# Nanobody mutants against a KTSC domain-containing protein

Target, a KTSC domain-containing protein: MERYRNLSGDSGVEAYEIGDDFVAVRFRHGVVYWYTEASVGARHVAALKRLAQRGQGLSTYISRHADVSGGYARKDPDD

Starting nanobody, numbered sequentially along the chain: QVQLQESGGGLVQAGGSLRLSCAASERISSFRAFGWYRQAPGKEREFVATILDRYFPDYADSVKGRFTISRDNAKNTVYLQMNSLKPEDTAVYYCAAYGKRGGVVTTYWGQGTQVTVSS

Predicted complex (target, then binder):
Amino acid sequence: MERYRNLSGDSGVEAYEIGDDFVAVRFRHGVVYWYTEASVGARHVAALKRLAQRGQGLSTYISRHADVSGGYARKDPDD
Amino acid sequence: QVQLQESGGGLVQAGGSLRLSCAASERISSFRAFGWYRQAPGKEREFVATILDRYFPDYADSVKGRFTISRDNAKNTVYLQMNSLKPEDTAVYYCAAYGKRGGVVTTYWGQGTQVTVSS
């Protein structure tokens, strides 16, 4: 995974991984959420890629889009 | 059918505190995230707070440091603790729950509870 720059200083996001059709996001506590084009749509995945690489606004985007917050494909560890 | 019911609203003086509760008709563990939104007269509904899972809260800038979202699976309830209330916090507050049903993310809304903050 790539380190999230956390330019705001107050994000709970630690790291991310970008693939062809997904973004995986690791939060503090070690939980990883997978956002795929199949699960949240290509438009959201493109936005998540841009924000992850920017290092700012990623967790805010997830929080403010219910179809992203509720739409992840899976989480690791699973409950 | 999912039902959400807010409680704990009321009239409070500026600087005071209220705790809002949101009770669900299903186990809250069946939902992926919860949110609080508010709507003042003549304004659009605005984001207040969300909690992804039970550990990852996020807040609107206008409420950071004053409001805390939490969930208690044992009590089947989501909370919004509101401290240092200001007249600008006056609104109807809505609980939202986000579930994935049949591959579709569905948002469930409560009926709302009025919060009025007097100067």

All structures and binding effects were computed with a model, not measured.

## Arg32 to Thr, Asp58 to Lys

Binder Arg32 lay against target Gly70 and Tyr72 and hydrogen-bonded to their backbone, while binder Asp58 hydrogen-bonded to target Ser63. With both replaced, predicted affinity fell sharply. No reliable complex emerged, possibly because two polar anchors were disturbed together.

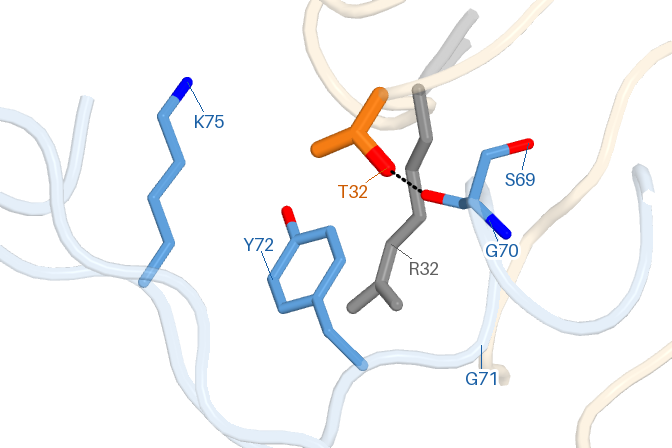
Arg32 (gray) to Thr (orange), with target Gly70 and Tyr72 among the blue residues. In every panel, a dashed line is a polar contact in that particular model; some don't hold up in repeat predictions, and the text doesn't count them.

## Leu52 to Met, Lys100 to Leu

Binder Leu52 touched target Phe27 and Tyr33; Lys100 only grazed target Ser39 and Gly70 through Tyr72. The calculation favored this mutant, which became the best design so far. Met52 additionally reached target Ile62 and Ser69, while Leu100 brushed Gly70. Flexible methionine may have filled the site better, though neither change was tested alone.

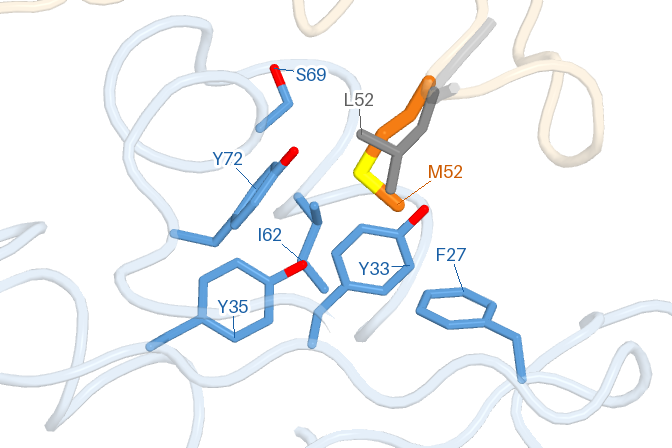
Leu52 to Met among target Phe27, Tyr33, Ile62 and Ser69.

## Phe56 to Leu, Val105 to Asn

Binder Phe56 rested on target Phe27, and Val105 on target Asp67 and Gly70. The mutant was expected to be a much weaker binder and was dropped. Yet Leu56 touched target Phe27, His29 and Tyr33, and Asn105 hydrogen-bonded to the backbone of target Ala66 and Asp67. These contacts did not explain the loss.

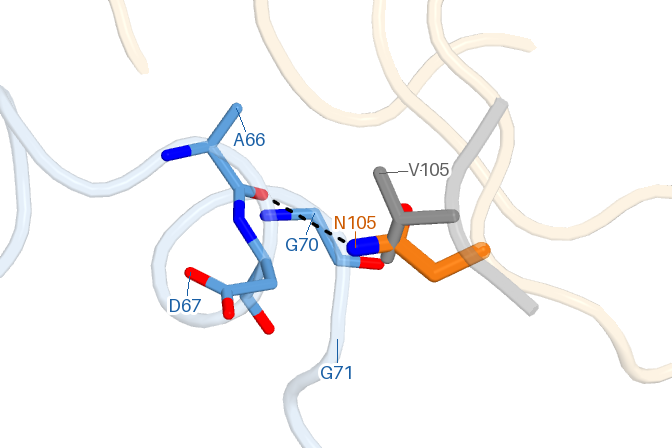
Val105 to Asn beside target Ala66, Asp67 and Gly70.

## Arg32 to Trp, Val105 to Met

Binder Arg32 held the backbone of target Gly70 and Tyr72, and Val105 met target Asp67 and Gly70. The changes were strongly disfavored by the calculation. The binder could not be placed reliably; the bulkier side chains may have crowded target Gly70.

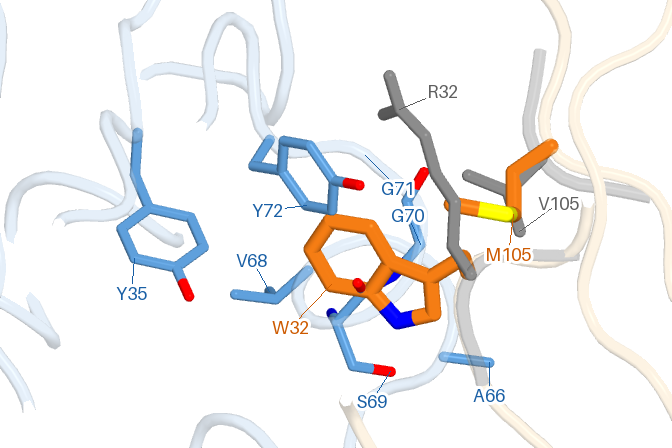
Arg32 to Trp and Val105 to Met, overlaid on the earlier pose near target Gly70 and Tyr72.

## Tyr55 to Thr, Asp58 to Asn

Binder Tyr55 touched target His29. In the best design so far, Asp58 bonded to target Ser63 and also formed a salt bridge with target Arg64. The modelled interaction got far weaker. No dependable pose remained, perhaps reflecting the combined loss of a ring and a charge.

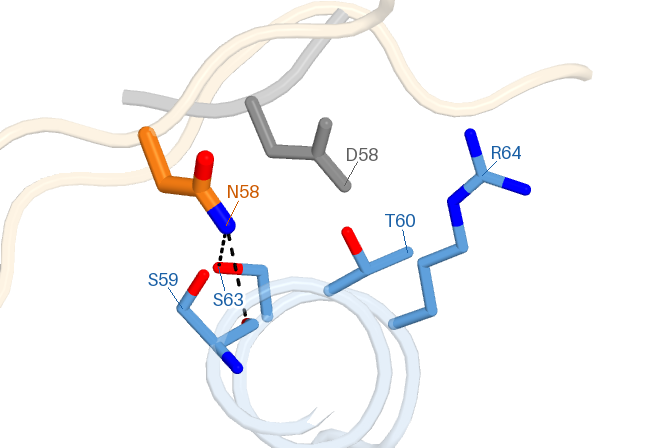
Asp58 to Asn near target Ser63 and Arg64.

## Thr50 to Leu, Asp58 to Tyr

Both original binder residues contacted target Ser63, and Asp58 also paired with target Arg64. These changes were expected to reduce affinity greatly. The geometry was uncertain, but two larger side chains may have competed for room.

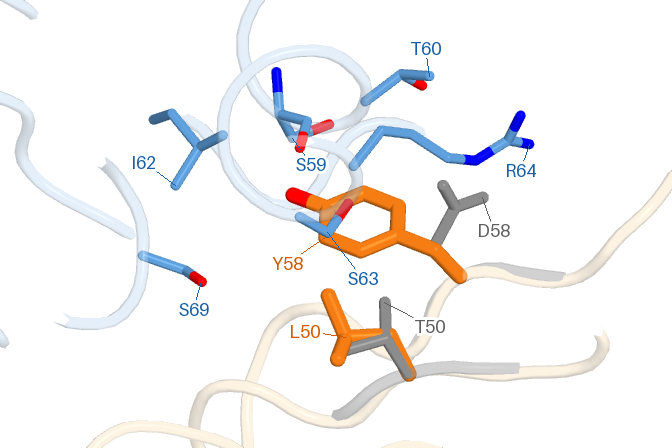
Thr50 to Leu and Asp58 to Tyr, overlaid on the earlier pose near target Ser63 and Arg64.

## Arg32 to Asp, Asp58 to Thr

This mutant reversed the binder's charge facing target Gly70 and Tyr72 and removed the carboxylate engaging target Ser63 and Arg64. Predicted affinity fell steeply. No trustworthy complex formed; an acid at position 32 may have been ill suited to nearby backbone carbonyls.

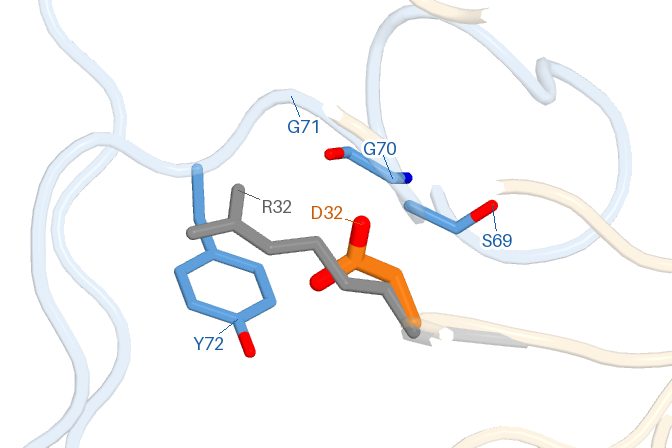
Arg32 to Asp, overlaid on the earlier pose beside target Gly70 and Tyr72.

## Arg32 to Asn, Asp58 to Gly

Binder Arg32, bonded to the target backbone, became a neutral amide, and Asp58 lost the side chain that met target Ser63 and Arg64. Predicted affinity rose, and both changes were kept. Asn32 preserved the bonds to target Gly70 and Tyr72, while Gly58 scarcely reached Ser63. Binder Ala33, Met52 and Asp53 gained packing against target Ser69, Tyr72 and Tyr33, respectively, suggesting that smaller residues let the loops settle closer.

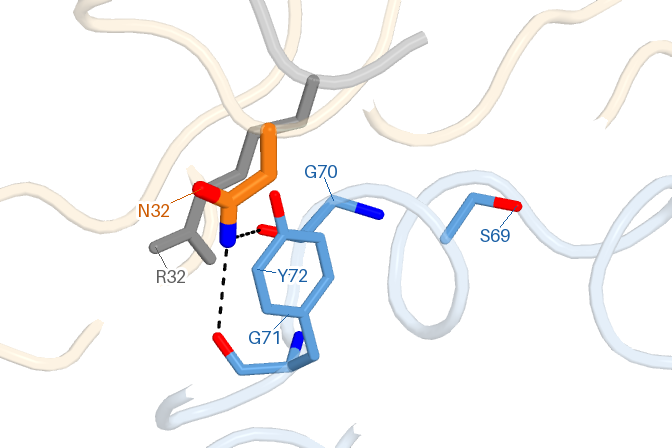
Arg32 to Asn beside target Ser69 through Tyr72.

## Tyr98 to Met, Thr106 to Val

In the binder's CDR3, Tyr98 touched target Ala66, and Thr106 had no stable target contact. The modelled interaction got stronger, making this the best design so far. Met98 reached both Ala66 and Gly70 of the target; Val106 remained unengaged. Binder Val105 gained a backbone-to-backbone hydrogen bond with target Ser39, which Leu100 left, and the Asn32 backbone bonded to target Tyr72. The loop may have reseated more snugly.

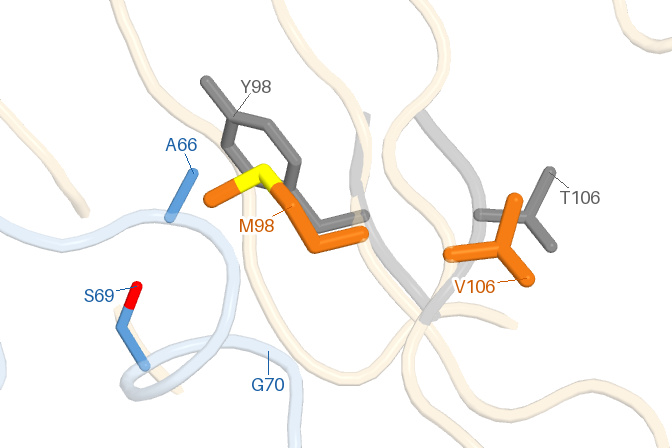
Tyr98 to Met and Thr106 to Val, with target Ala66, Ser69 and Gly70.

## Val104 to Tyr, Thr107 to Leu

Binder Val104 skimmed target Ala38 and Ser39, as Thr107 did target Ala66 and Asp67. The calculation heavily disfavored the mutant. It gave no reliable pose, and those faint earlier contacts offered little explanation.

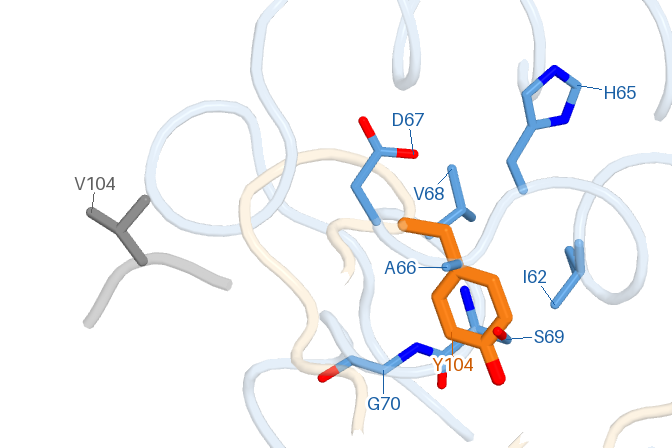
Val104 to Tyr, overlaid on the earlier pose with target His65 through Gly70.

## Asn32 to Arg, Val105 to Arg

Binder Asn32 bonded to target Gly70 and Tyr72; Val105 bonded to target Ser39 and lay against Asp67, Gly70 and Gly71. A much weaker binder was predicted. Arg32 lacked the Gly70 hydrogen bond, and Arg105 bonded to the backbone of target Ser39 and Val40 but left both glycines. Binder Met98 also lost target Gly70, so looser packing there was a plausible cause.

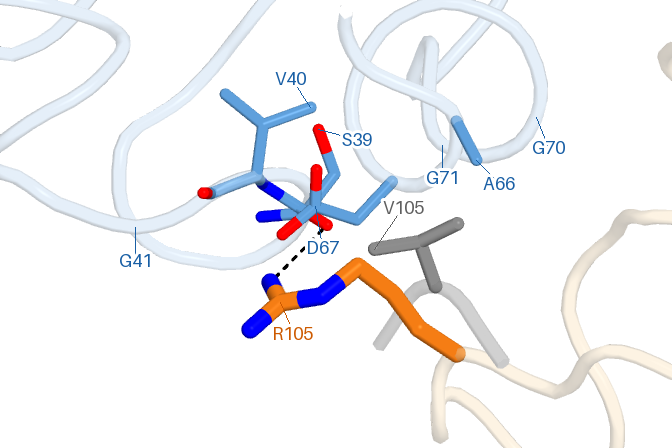
Val105 to Arg among target Ser39, Val40, Asp67 and Gly70.

## Asp53 to Ile, Gly58 to Tyr

Binder Asp53 hydrogen-bonded to target Tyr33 and formed a salt bridge with Lys75, though close to the like-charged Asp79. Binder Gly58 grazed target Ser63. Predicted affinity fell. Ile53 still touched Lys75 and bonded to Tyr33 through its backbone, while Tyr58 leaned on Ser63. New packing probably failed to offset the lost salt bridge and the contacts lost by binder Ala33 and Phe56.

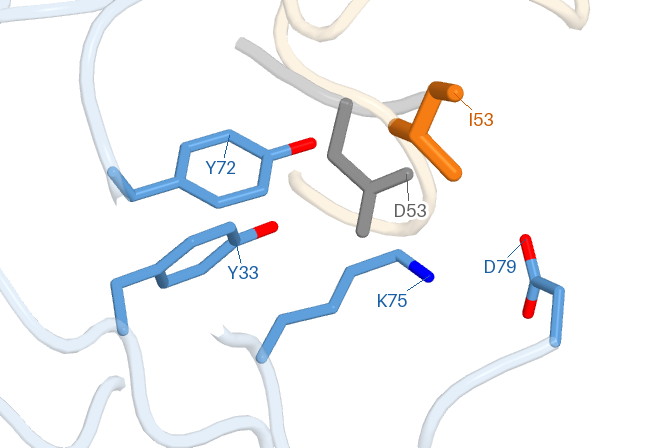
Asp53 to Ile near target Tyr33, Lys75 and Asp79.

## Phe34 to Met, Asp53 to Ser

Binder Phe34 made no lasting target contact, whereas Asp53 engaged target Tyr33 and Lys75. The modelled interaction weakened greatly. Met34 stayed out of contact, Ser53 only brushed Tyr33, and the links from binder Arg54 to target Asp79 and Val105 to target Ser39 disappeared. Losing this polar network likely mattered, although Met34 could have altered the fold.

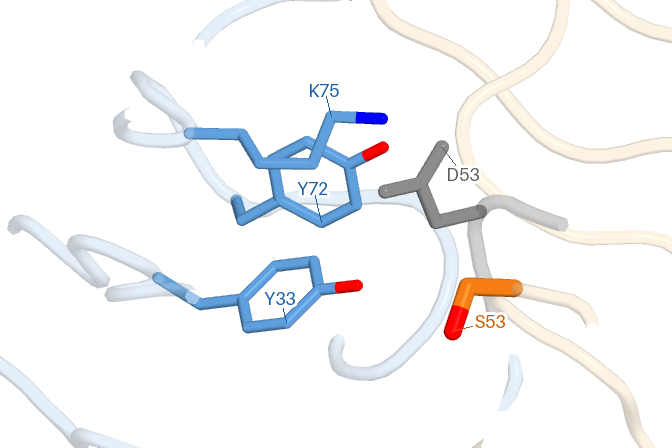
Asp53 to Ser near target Tyr33, Tyr72 and Lys75.

## Asn32 to Val, Phe56 to Trp

Binder Asn32 gripped the backbone of target Gly70 and Tyr72, and Phe56 met target Phe27. The pair of changes was expected to reduce affinity severely. No convincing pose resulted; valine's lack of a hydrogen-bonding side chain may have contributed.

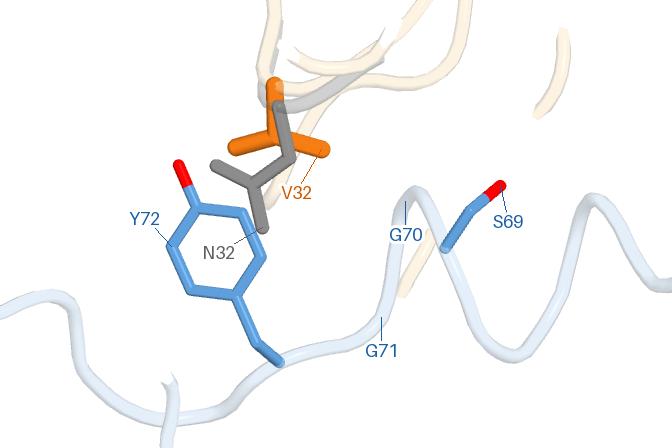
Asn32 to Val beside target Gly70 and Tyr72.

## Asn32 to Arg, Met52 to Pro

Binder Asn32 bonded to target Gly70 and Tyr72, while Met52 nestled among target Phe27, Tyr33, Ser69 and Tyr72. Predicted affinity dropped sharply. The binder's placement was unresolved. Arginine had been accommodated earlier, so suspicion fell on proline, which is short and constrains the backbone.

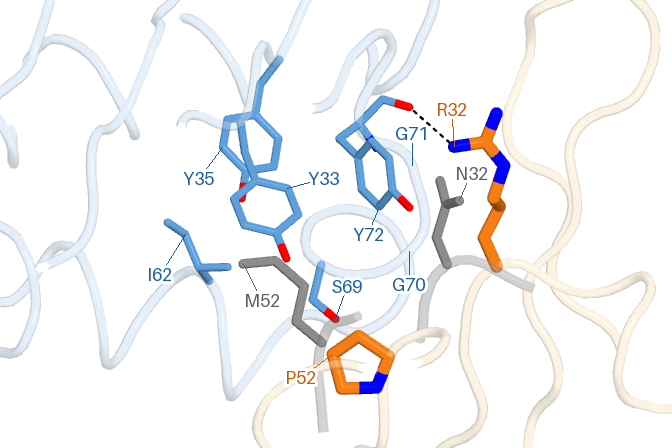
Asn32 to Arg and Met52 to Pro, with target Tyr33, Ser69 and Tyr72.

## Pro57 to Thr, Thr107 to Ile

Binder Pro57 had no persistent target contact, and Thr107 lightly brushed target Ala66 and Asp67. The changes were expected to enhance affinity and were kept. Ile107 sat against both target residues, plausibly helped by its larger nonpolar surface. Thr57 remained unengaged but may have relaxed CDR2: binder Tyr55 reached target Val31, Phe56 reached target Ser63, and Thr50 traded its Ser63 hydrogen bond for packing.

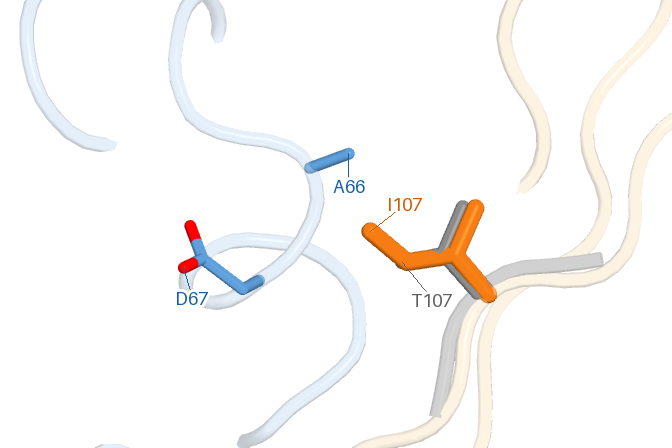
Thr107 to Ile beside target Ala66 and Asp67.

## The accumulated changes

The last mutant was the best overall, with far higher predicted affinity than the start. It carried Arg32 to Asn, Leu52 to Met, Pro57 to Thr, Asp58 to Gly, Tyr98 to Met, Lys100 to Leu, Thr106 to Val and Thr107 to Ile.

Final sequence: QVQLQESGGGLVQAGGSLRLSCAASERISSFNAFGWYRQAPGKEREFVATIMDRYFTGYADSVKGRFTISRDNAKNTVYLQMNSLKPEDTAVYYCAAMGLRGGVVVIYWGQGTQVTVSS

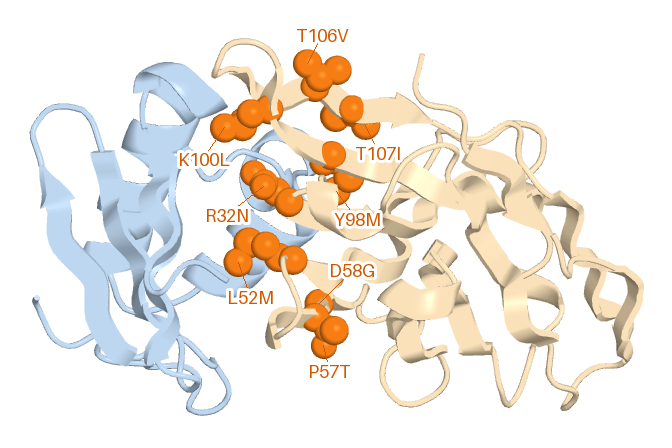
The final complex, with the target pale blue, the binder pale orange and changed side chains as orange spheres.

The predictions favored a compact hydrogen-bonding residue, Asn32, against the backbone of target Gly70 and Tyr72. In the binder's CDR2, they favored flexible Met52 and aromatic Tyr55 and Phe56 around target Phe27, His29 and Tyr33, with Asp53 and Arg54 pairing with target Lys75 and Asp79. In CDR3, nonpolar Met98, Val105 and Ile107 covered target Ala66, Asp67 and Gly70. Binder position 58 needed no side chain alongside Asn32.

Because changes came in pairs, individual effects remained inferences. The predictions argued against removing the acid at binder position 53, replacing Phe56 or Val105, introducing Pro52, or placing Thr, Val, Asp or Trp at position 32.